A nanobody against the mRNA interferase RelE/StbE

The target is the mRNA interferase RelE/StbE from Bacillota, or possibly one domain of it. Every structure and outcome described here is computed by a model, and none is measured in the laboratory.

Target sequence: MKKTHKIIIEKKAAKFLASQPPEQQKRLARAISQLPEGNVIPLKGYKSLYRLRVGDYRIIFTIKENELLILVLSIGNRGDVYKKL

Starting nanobody sequence: QVQLQESGGGLVQAGGSLRVSCAASGRALSEYSVAWFRQAPGKEREFLAAMYGKGITHYGDSVRGRFTISRDYAKNSVDLQLDGLRPEDTAVYYCAAGGPGRFGFGDYQYAYWGQGTQVTVSS

This is the structural model for those sequences.
């Protein structure tokens, strides 16, 4: 049985997504829509932050399990995604 | 290639709720990024909310927590639930659609527009 989280992208992540080429927007959107599945690891030192890797992209998100909600906080390339945490 | 029609506008008291709906003909809205904007007299068009792909959503700061965007696949519509309405929410509400990879906050990023539905909130 597949559980589906509601996914909200926050302003910073939405701006990055909108700035990407159309093919990358589709690729990123597909990967985000499958969260929390994918190449995901918890971020060390943070209780509820996770990173999804999609090629050279990194997607920082948090999960609110009691609401079945994922908030996508930041999207960026490799090291850039961490600069504004 | 897609034609959009908004409905559900009307007159409501402050604190009340309305649901506006954006129905499409020609193509499935699930193939598009869909956004809601509004425009009050004398003001610039304001981004309210967008849905990209199968349910990734984003909300403008002024409506976060009060408005909820959702997709109804059976009706081929994208709806905006307007809760906690205030007189300053009075505007024409527009639905807009862009193709894959056309997500954004600016009206210039959306190719297809409905004619709008009037929402009036009395004090």
């Amino acid at each position: 049985m597949k559980k589906t989280h509601k996914i909200i992208i926050e302003k910073k992540a939405a701006k990055f997504l909108a700035s990407q080429p159309p093919e990358q927007q589709k690729r990123l959107a597909r990967a985000i829509s499958q969260l929390p599945e994918g190449n995901v690891i918890p971020l060390k030192g943070y209780k509820s932050l996770y990173r999804l890797r999609v090629g050279d992209y990194r997607i920082i998100f948090t999960i609110k399990e009691n609401e079945l909600l994922i908030l996508v906080l930041s999207i960026g390339n490799r090291g850039d995604v961490y600069k504004k945490l | 290639q897609v034609q959009l029609q908004e409905s559900g506008g009307g007159l409501v008291q402050a604190g009340g709720s309305l649901r506006v709906s954006c129905a499409a003909s020609g193509r499935a809205l699930s193939e598009y990024s869909v956004a809601w904007f509004r425009q009050a007299p004398g003001k610039e068009r304001e981004f309210l909310a967008a849905m990209y792909g199968k349910g990734i959503t984003h909300y403008g700061d002024s409506v976060r927590g009060r408005f909820t965007i959702s997709r109804d696949y059976a009706k081929n519509s994208v709806d905006l639930q307007l809760d906690g309405l205030r007189p300053e929410d009075t505007a024409v509400y527009y639905c807009a659609a862009g193709g894959p990879g056309r997500f954004g906050f600016g009206d210039y990023q959306y190719a297809y527009w409905g004619q709008g539905t009037q929402v009036t909130v009395s004090s």

Residues are numbered sequentially along each chain, without antibody numbering conventions. The starting design sits against a target strand and neighbouring helices. In the binder's CDR2, T57 pairs its backbone with target I7 and I9, while I56 rests on target I7, I9, A29 and I32. Binder Y52 lies on target Q25 and A29, H58 reaches target I9, E10, K11 and A14, and Y59 covers target I8. Framework residues D61 and R64 form salt bridges with target K11 and E10, respectively. From CDR3, P100 touches target K26, G101 hydrogen-bonds to target Q25, and F103 and F105 meet target A14. All mutations are in the binder, and each step is made on the running best and compared with it.

Step 1. F103L ranks worse. The CDR3 phenylalanine packs on target A14, whereas leucine only grazes target A14, L17, A18 and Q25. Binder I56 gains target S33, but P100 loses target K26. A broad ring probably fills this nonpolar helix surface better than a smaller, branched side chain.

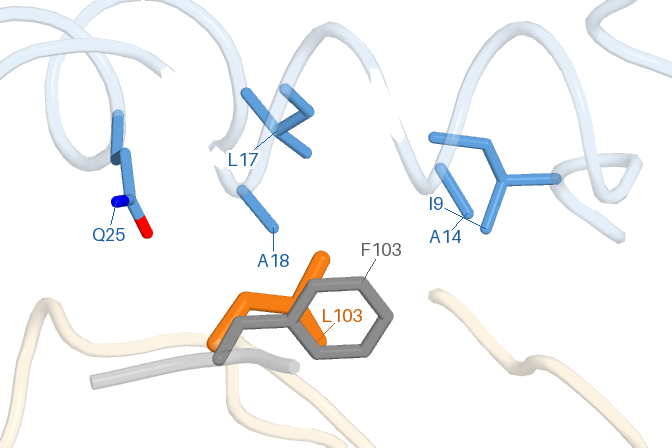
F103L beside target A14, L17, A18 and Q25, with the old side chain gray, the new one orange and target residues blue. These views use one predicted model apiece and draw its polar contacts as dashes; a bond that most other predictions lack is treated as absent in the text.

Step 2. A28T+H58Y leaves the ranking essentially unchanged. Position 28, in CDR1, makes no lasting target contact as either residue. At 58, tyrosine keeps histidine's packing on target E10, K11 and A14, and trades a hydrogen bond to the target I9 backbone for packing against that residue. The exchange may be roughly even, and the starting design remains the running best.

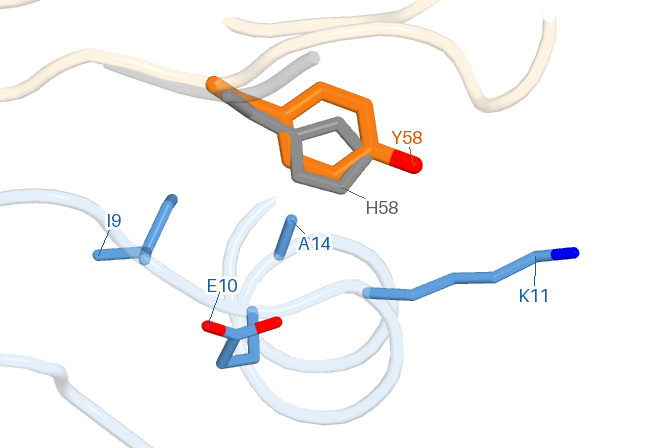
H58Y with target I9, E10, K11 and A14.

Step 3. P100V+F105N is predicted to impair binding severely. These CDR3 residues lie against target K26 and against target A14 and K15, respectively, and the variant cannot be placed reliably. Losing proline may loosen the loop, and asparagine offers little nonpolar surface to the helix, but the two effects cannot be separated.

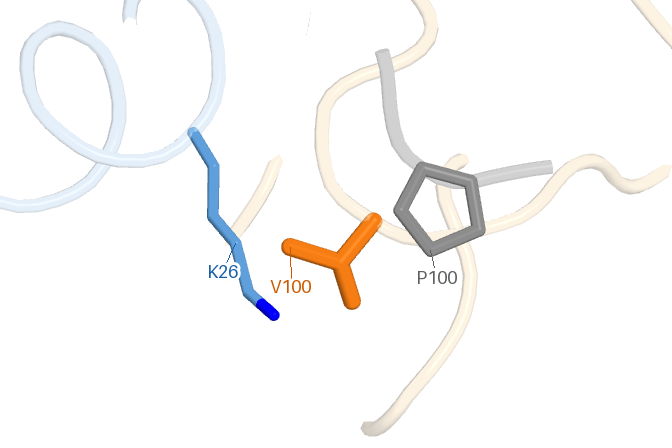
P100V beside target K26.

Step 4. I56R ranks far worse. Isoleucine sits among target I7, I9, A29 and I32, a hydrophobic patch between strand and helix. With arginine, the model settles on no dependable complex. The patch likely needs a compact nonpolar partner and offers nothing to compensate a buried charge.

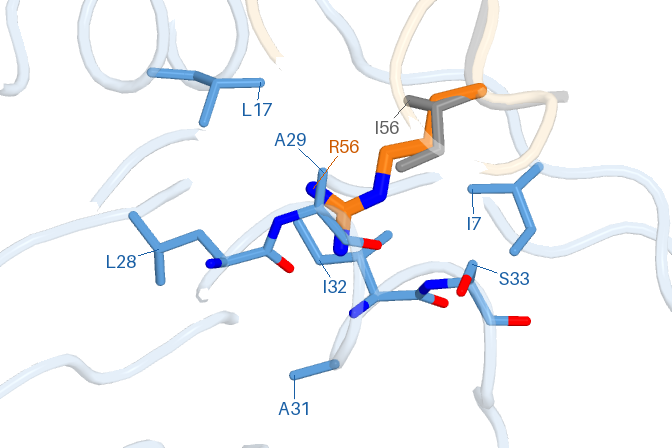
I56R laid onto the earlier pose, near target I7, L17, A29 and I32.

Step 5. With G101E, predicted binding falls sharply. The backbone of this CDR3 glycine hydrogen-bonds to target Q25, while the glutamate variant has no well-defined position on the target. An acid might seem to suit nearby target K26, but target E23 is also in the vicinity. The charge may be poorly accommodated, although the contacts do not establish a cause.

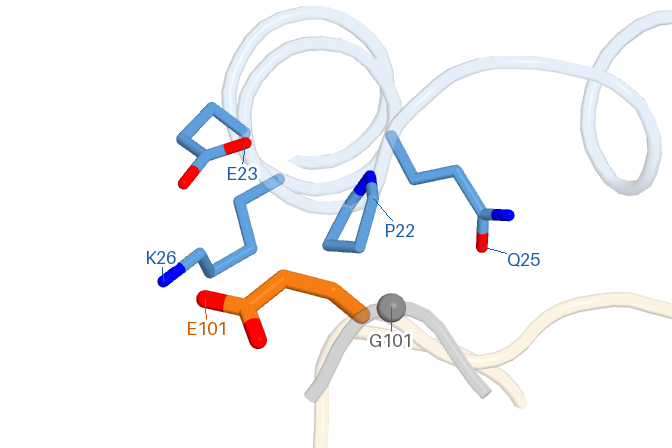
G101E laid onto the earlier pose, near target P22, E23, Q25 and K26.

Step 6. H58Y+G101Y ranks better. Y58 again exchanges histidine's hydrogen bond for packing along target I9, E10, K11 and A14. Y101 gives up glycine's bond to target Q25 and lays a ring on target K26 and A29, while binder P100 loses its K26 contact. Neither mutation is tested alone, but the unchanged ranking in step 2 suggests that the new helix packing matters more. Both enter the running best.

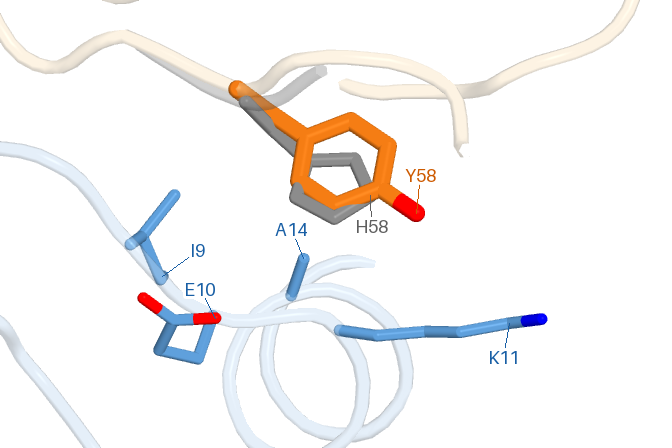
H58Y against target I9, E10, K11 and A14.

Step 7. I56T is predicted to weaken binding greatly. The isoleucine's contacts with target I7, I9, A29 and I32 give way to an uncertain placement of the whole binder. Threonine keeps the branched shape but is shorter and carries a hydroxyl. Together with step 4, this suggests that the patch needs both sufficient bulk and a nonpolar surface.

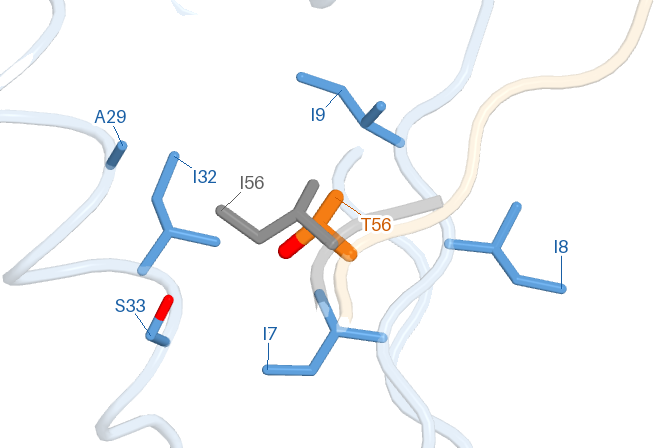
I56T laid onto the earlier pose, among target I7, I9, A29 and I32.

Step 8. Y52I+F105Q ranks much worse. In the running best, Y52 packs on target L17 and A29 and hydrogen-bonds to target Q25, while F105 covers target A14 and K15. The variant yields no trustworthy arrangement. Isoleucine cannot supply the side-chain hydrogen bond, and glutamine puts an amide in place of a nonpolar ring, so either mutation could be responsible.

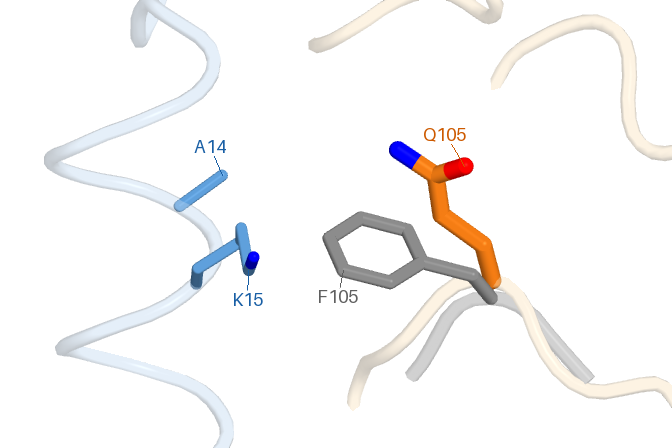
F105Q laid onto the earlier pose, beside target A14 and K15.

Step 9. Y58N+F103A brings a large drop in rank. Y58 spans target I9, E10, K11 and A14, and F103 now packs on target A14 and A18, with a backbone hydrogen bond to target Q25. The model cannot confidently dock the variant. Removing two rings plausibly strips away too much packing surface, though the share of each is unknown.

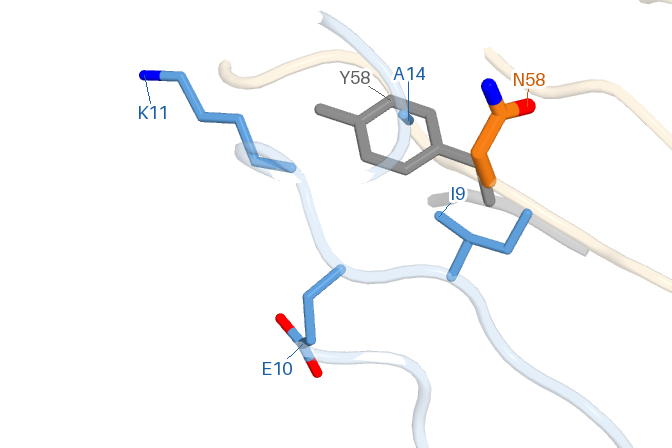
Y58N with target I9, E10, K11 and A14.

Step 10. G55S+Y58E is predicted to impair binding badly. G55, in CDR2, only brushes target I7, whereas Y58 covers the turn from target strand into helix. No reliable complex emerges. Glutamate loses the ring and brings a negative charge near target E10, albeit also near K11; serine may separately constrain the loop backbone.

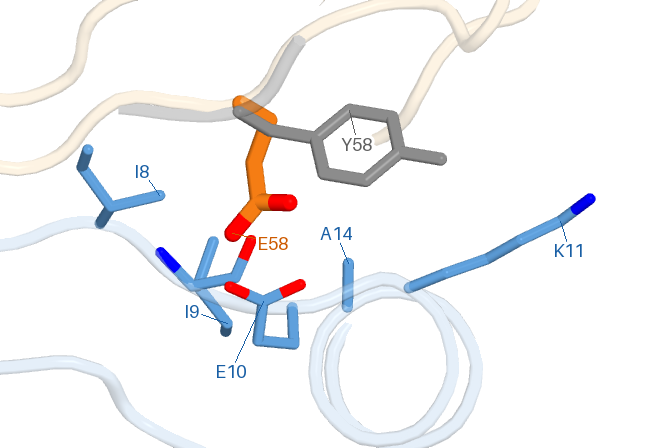
Y58E laid onto the earlier pose, near target I9, E10, K11 and A14.

Step 11. F105Y ranks far worse. Tyrosine still packs on target A14 and K15, as phenylalanine does, and binder I56 exchanges target I7 for S33. These modest changes do not explain so large a loss. The added hydroxyl may be poorly tolerated, which would fit the results for the paired variants carrying polar residues at 105.

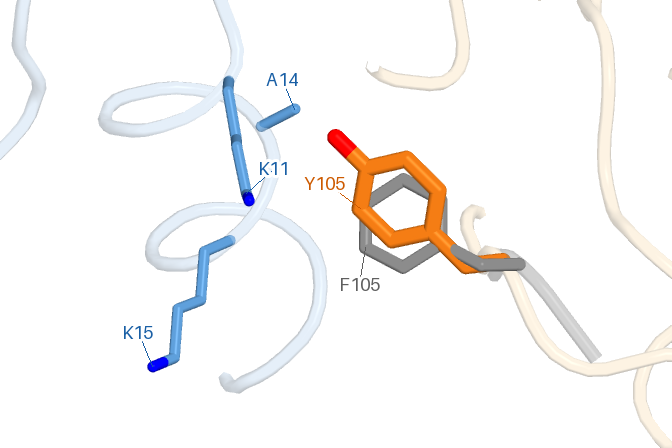
F105Y beside target K11, A14 and K15.

Step 12. For T57V+Y58W, the ranking is worse. Valine preserves the backbone pairing with target I7 and I9, loses threonine's additional hydrogen bond to I7, and gains packing on target I8. Tryptophan retains target I9 and A14 but loses E10 and K11. Among other shifts, binder F103 moves from target A14 to A29. The reduced coverage at 58 is a plausible cause, but this pair does not isolate it.

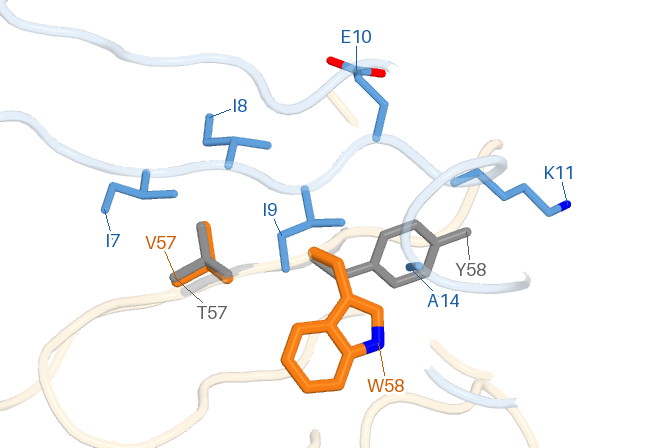
T57V+Y58W with target I7, I8, I9, E10, K11 and A14.

Step 13. G55L+F103G ranks far below the running best. The light touch of G55 on target I7 and the packing of F103 on target A14 and A18 give way to an unresolved binding position. Losing the side chain at 103 fits the pattern of steps 1 and 9, though leucine at 55 could also disturb CDR2.

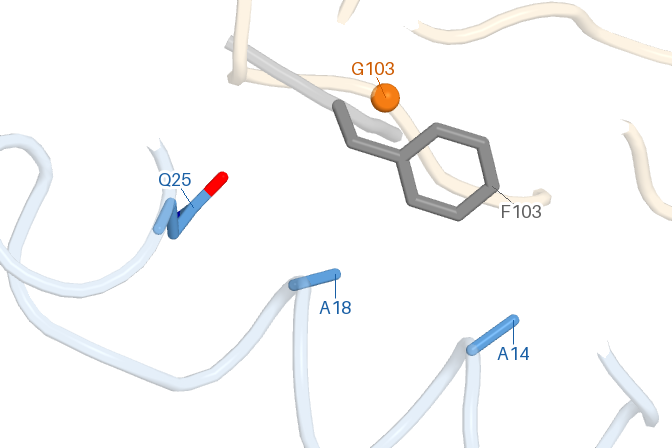
F103G near target A14, A18 and Q25.

Step 14. T57I is predicted to improve binding. Isoleucine keeps the backbone hydrogen bonds to target I7 and I9 and replaces threonine's extra bond with packing on target K6 and I8. A branched hydrocarbon suits a strand and can cover both I8 and the nonpolar stem of K6, which likely explains the gain. Elsewhere, binder D61 adds packing on target K11, F103 shifts from target A14 to A29, and F105 gains target A18. The running best now carries I57.

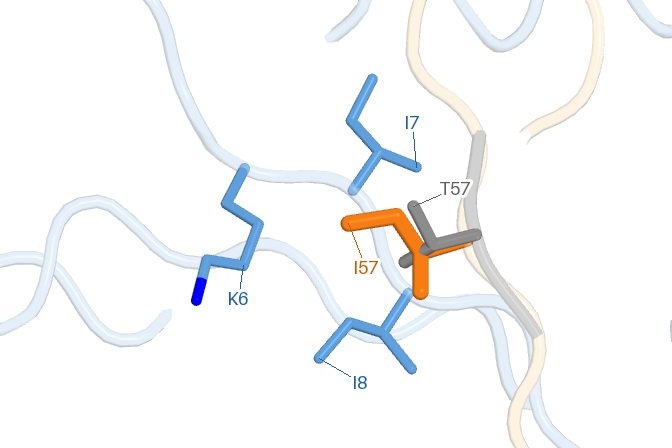
T57I beside target K6, I7 and I8.

Step 15. Y58R+R102E ranks much worse. Y58 covers target I9, E10, K11 and A14, while R102, in CDR3, makes only glancing contact with target Q25. The variant's placement is unreliable. Arginine could in principle pair with target E10, but it sacrifices the aromatic ring and approaches the like charge of K11. The charge reversal at 102 may also contribute.

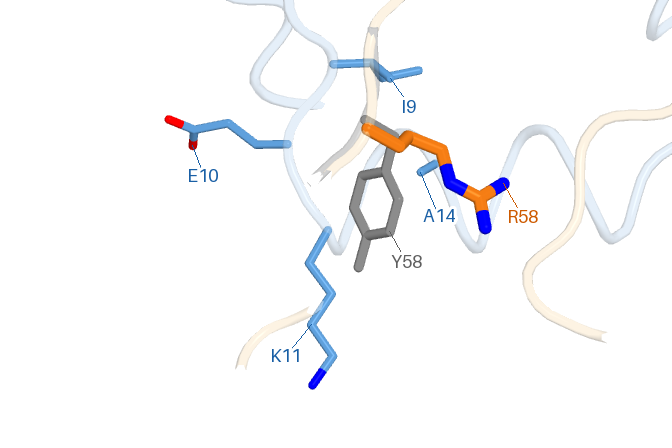
Y58R laid onto the earlier pose, near target I9, E10, K11 and A14.

Step 16. G55Y+Y101T is predicted to impair binding substantially. Where glycine only skims target I7, Y55 packs on target T4 and I7 and adds a backbone hydrogen bond to I7. T101, however, keeps only target K26 out of tyrosine's K26, A29 and R30. Lost helix coverage may outweigh the new strand contacts, or position 55 may itself prefer glycine.

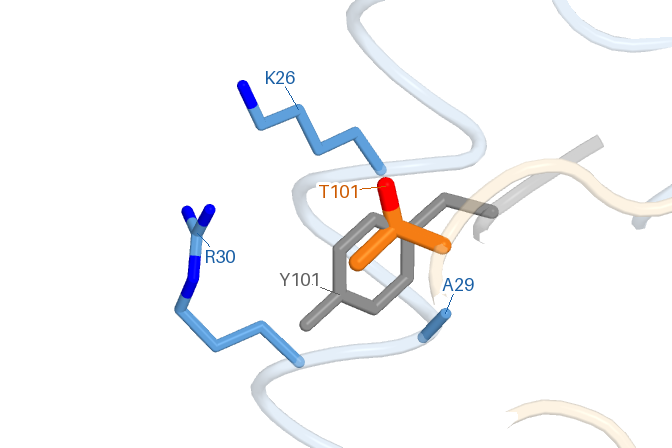
Y101T with target K26, A29 and R30.

Step 17. Y101R ranks worse. Arginine touches target P22 and K26 but leaves A29 and R30. Binder F103 returns from target A29 to A14, and F105 loses target A18. This single mutation supports a role for the tyrosine, whose ring can lie across A29 and the stems of K26 and R30 without adding positive charge to them.

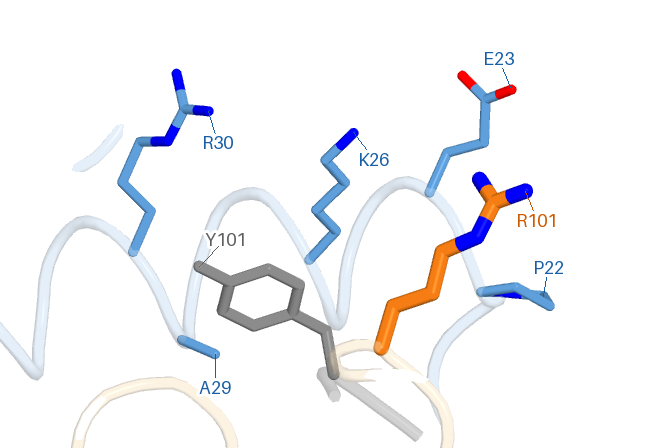
Y101R near target P22, E23, K26, A29 and R30.

Step 18. Y58W produces a steep fall in predicted binding. Tryptophan keeps only target A14, abandoning I9, E10 and K11. Binder I56 slips from target I32 to S33, and F105 loses target A18. The double ring appears too bulky to seat where histidine and tyrosine fit, which also supports the reading of step 12.

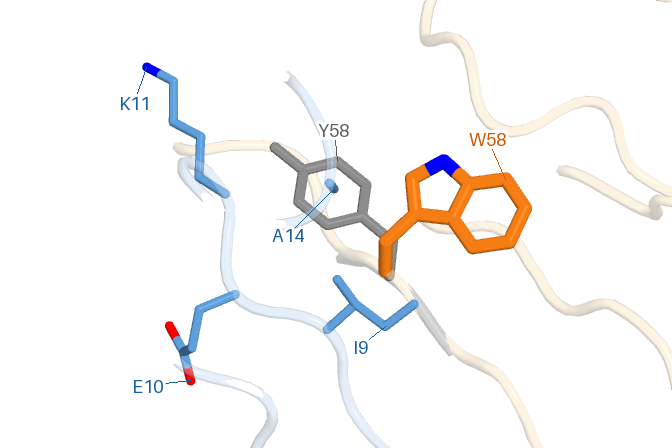
Y58W with target I9, E10, K11 and A14.

Step 19. K54G+G104A ranks better. Position 54, in CDR2, only grazes target S33 as either lysine or glycine, and position 104, in CDR3, has no persistent target contact before or after. The contacts therefore do not explain the gain. Glycine might ease the CDR2 turn, or alanine might steady CDR3, but neither is tested alone. Both are kept.

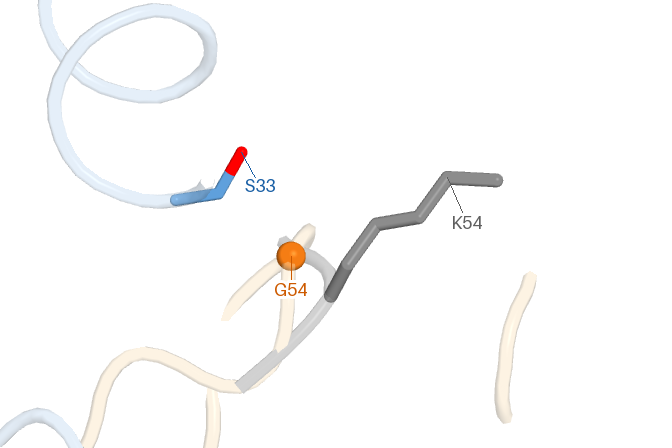
K54G beside target S33.

The best design overall is that of step 19, K54G+T57I+H58Y+G101Y+G104A. It ranks far better than the start, and its interface is predicted with confidence.

Final nanobody sequence: QVQLQESGGGLVQAGGSLRVSCAASGRALSEYSVAWFRQAPGKEREFLAAMYGGGIIYYGDSVRGRFTISRDYAKNSVDLQLDGLRPEDTAVYYCAAGGPYRFAFGDYQYAYWGQGTQVTVSS

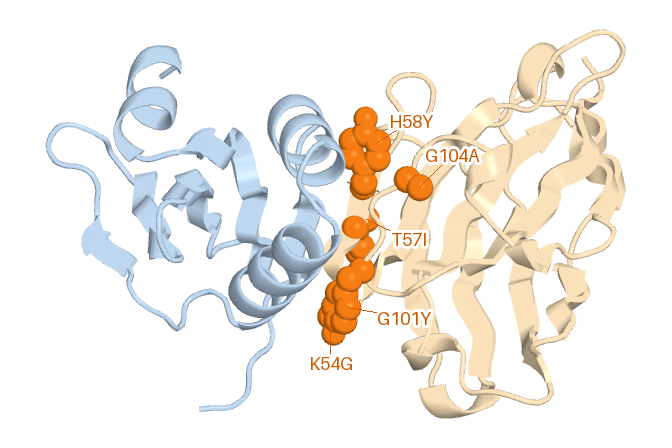
The final complex, with the target pale blue, the binder pale orange and side chains that differ from the start as orange spheres.

Against this target, the predictions favor a CDR2 that pairs with the strand at target I7 and I9 and surrounds that pairing with well-fitted, largely nonpolar side chains. Binder I56 fills the patch at target I9, A29 and I32, I57 covers target K6 and I8, and Y59 also rests on I8. Position 58 suits a single aromatic ring across target I9, E10, K11 and A14. Framework D61 and R64 retain their salt bridges to target K11 and E10, although neither is tested by mutation.

On the helices, the predictions favor three CDR3 rings: Y101 on target K26, A29 and R30, F103 on target L17, A18 and A29, and F105 on target A14 and A18. They disfavor polar or charged residues at 56, tryptophan at 58, charge at 101, smaller side chains at 103 and even an added hydroxyl at 105. Replacements of Y52, G55, P100 and R102 appear only in poorly ranked pairs, so their individual requirements remain uncertain.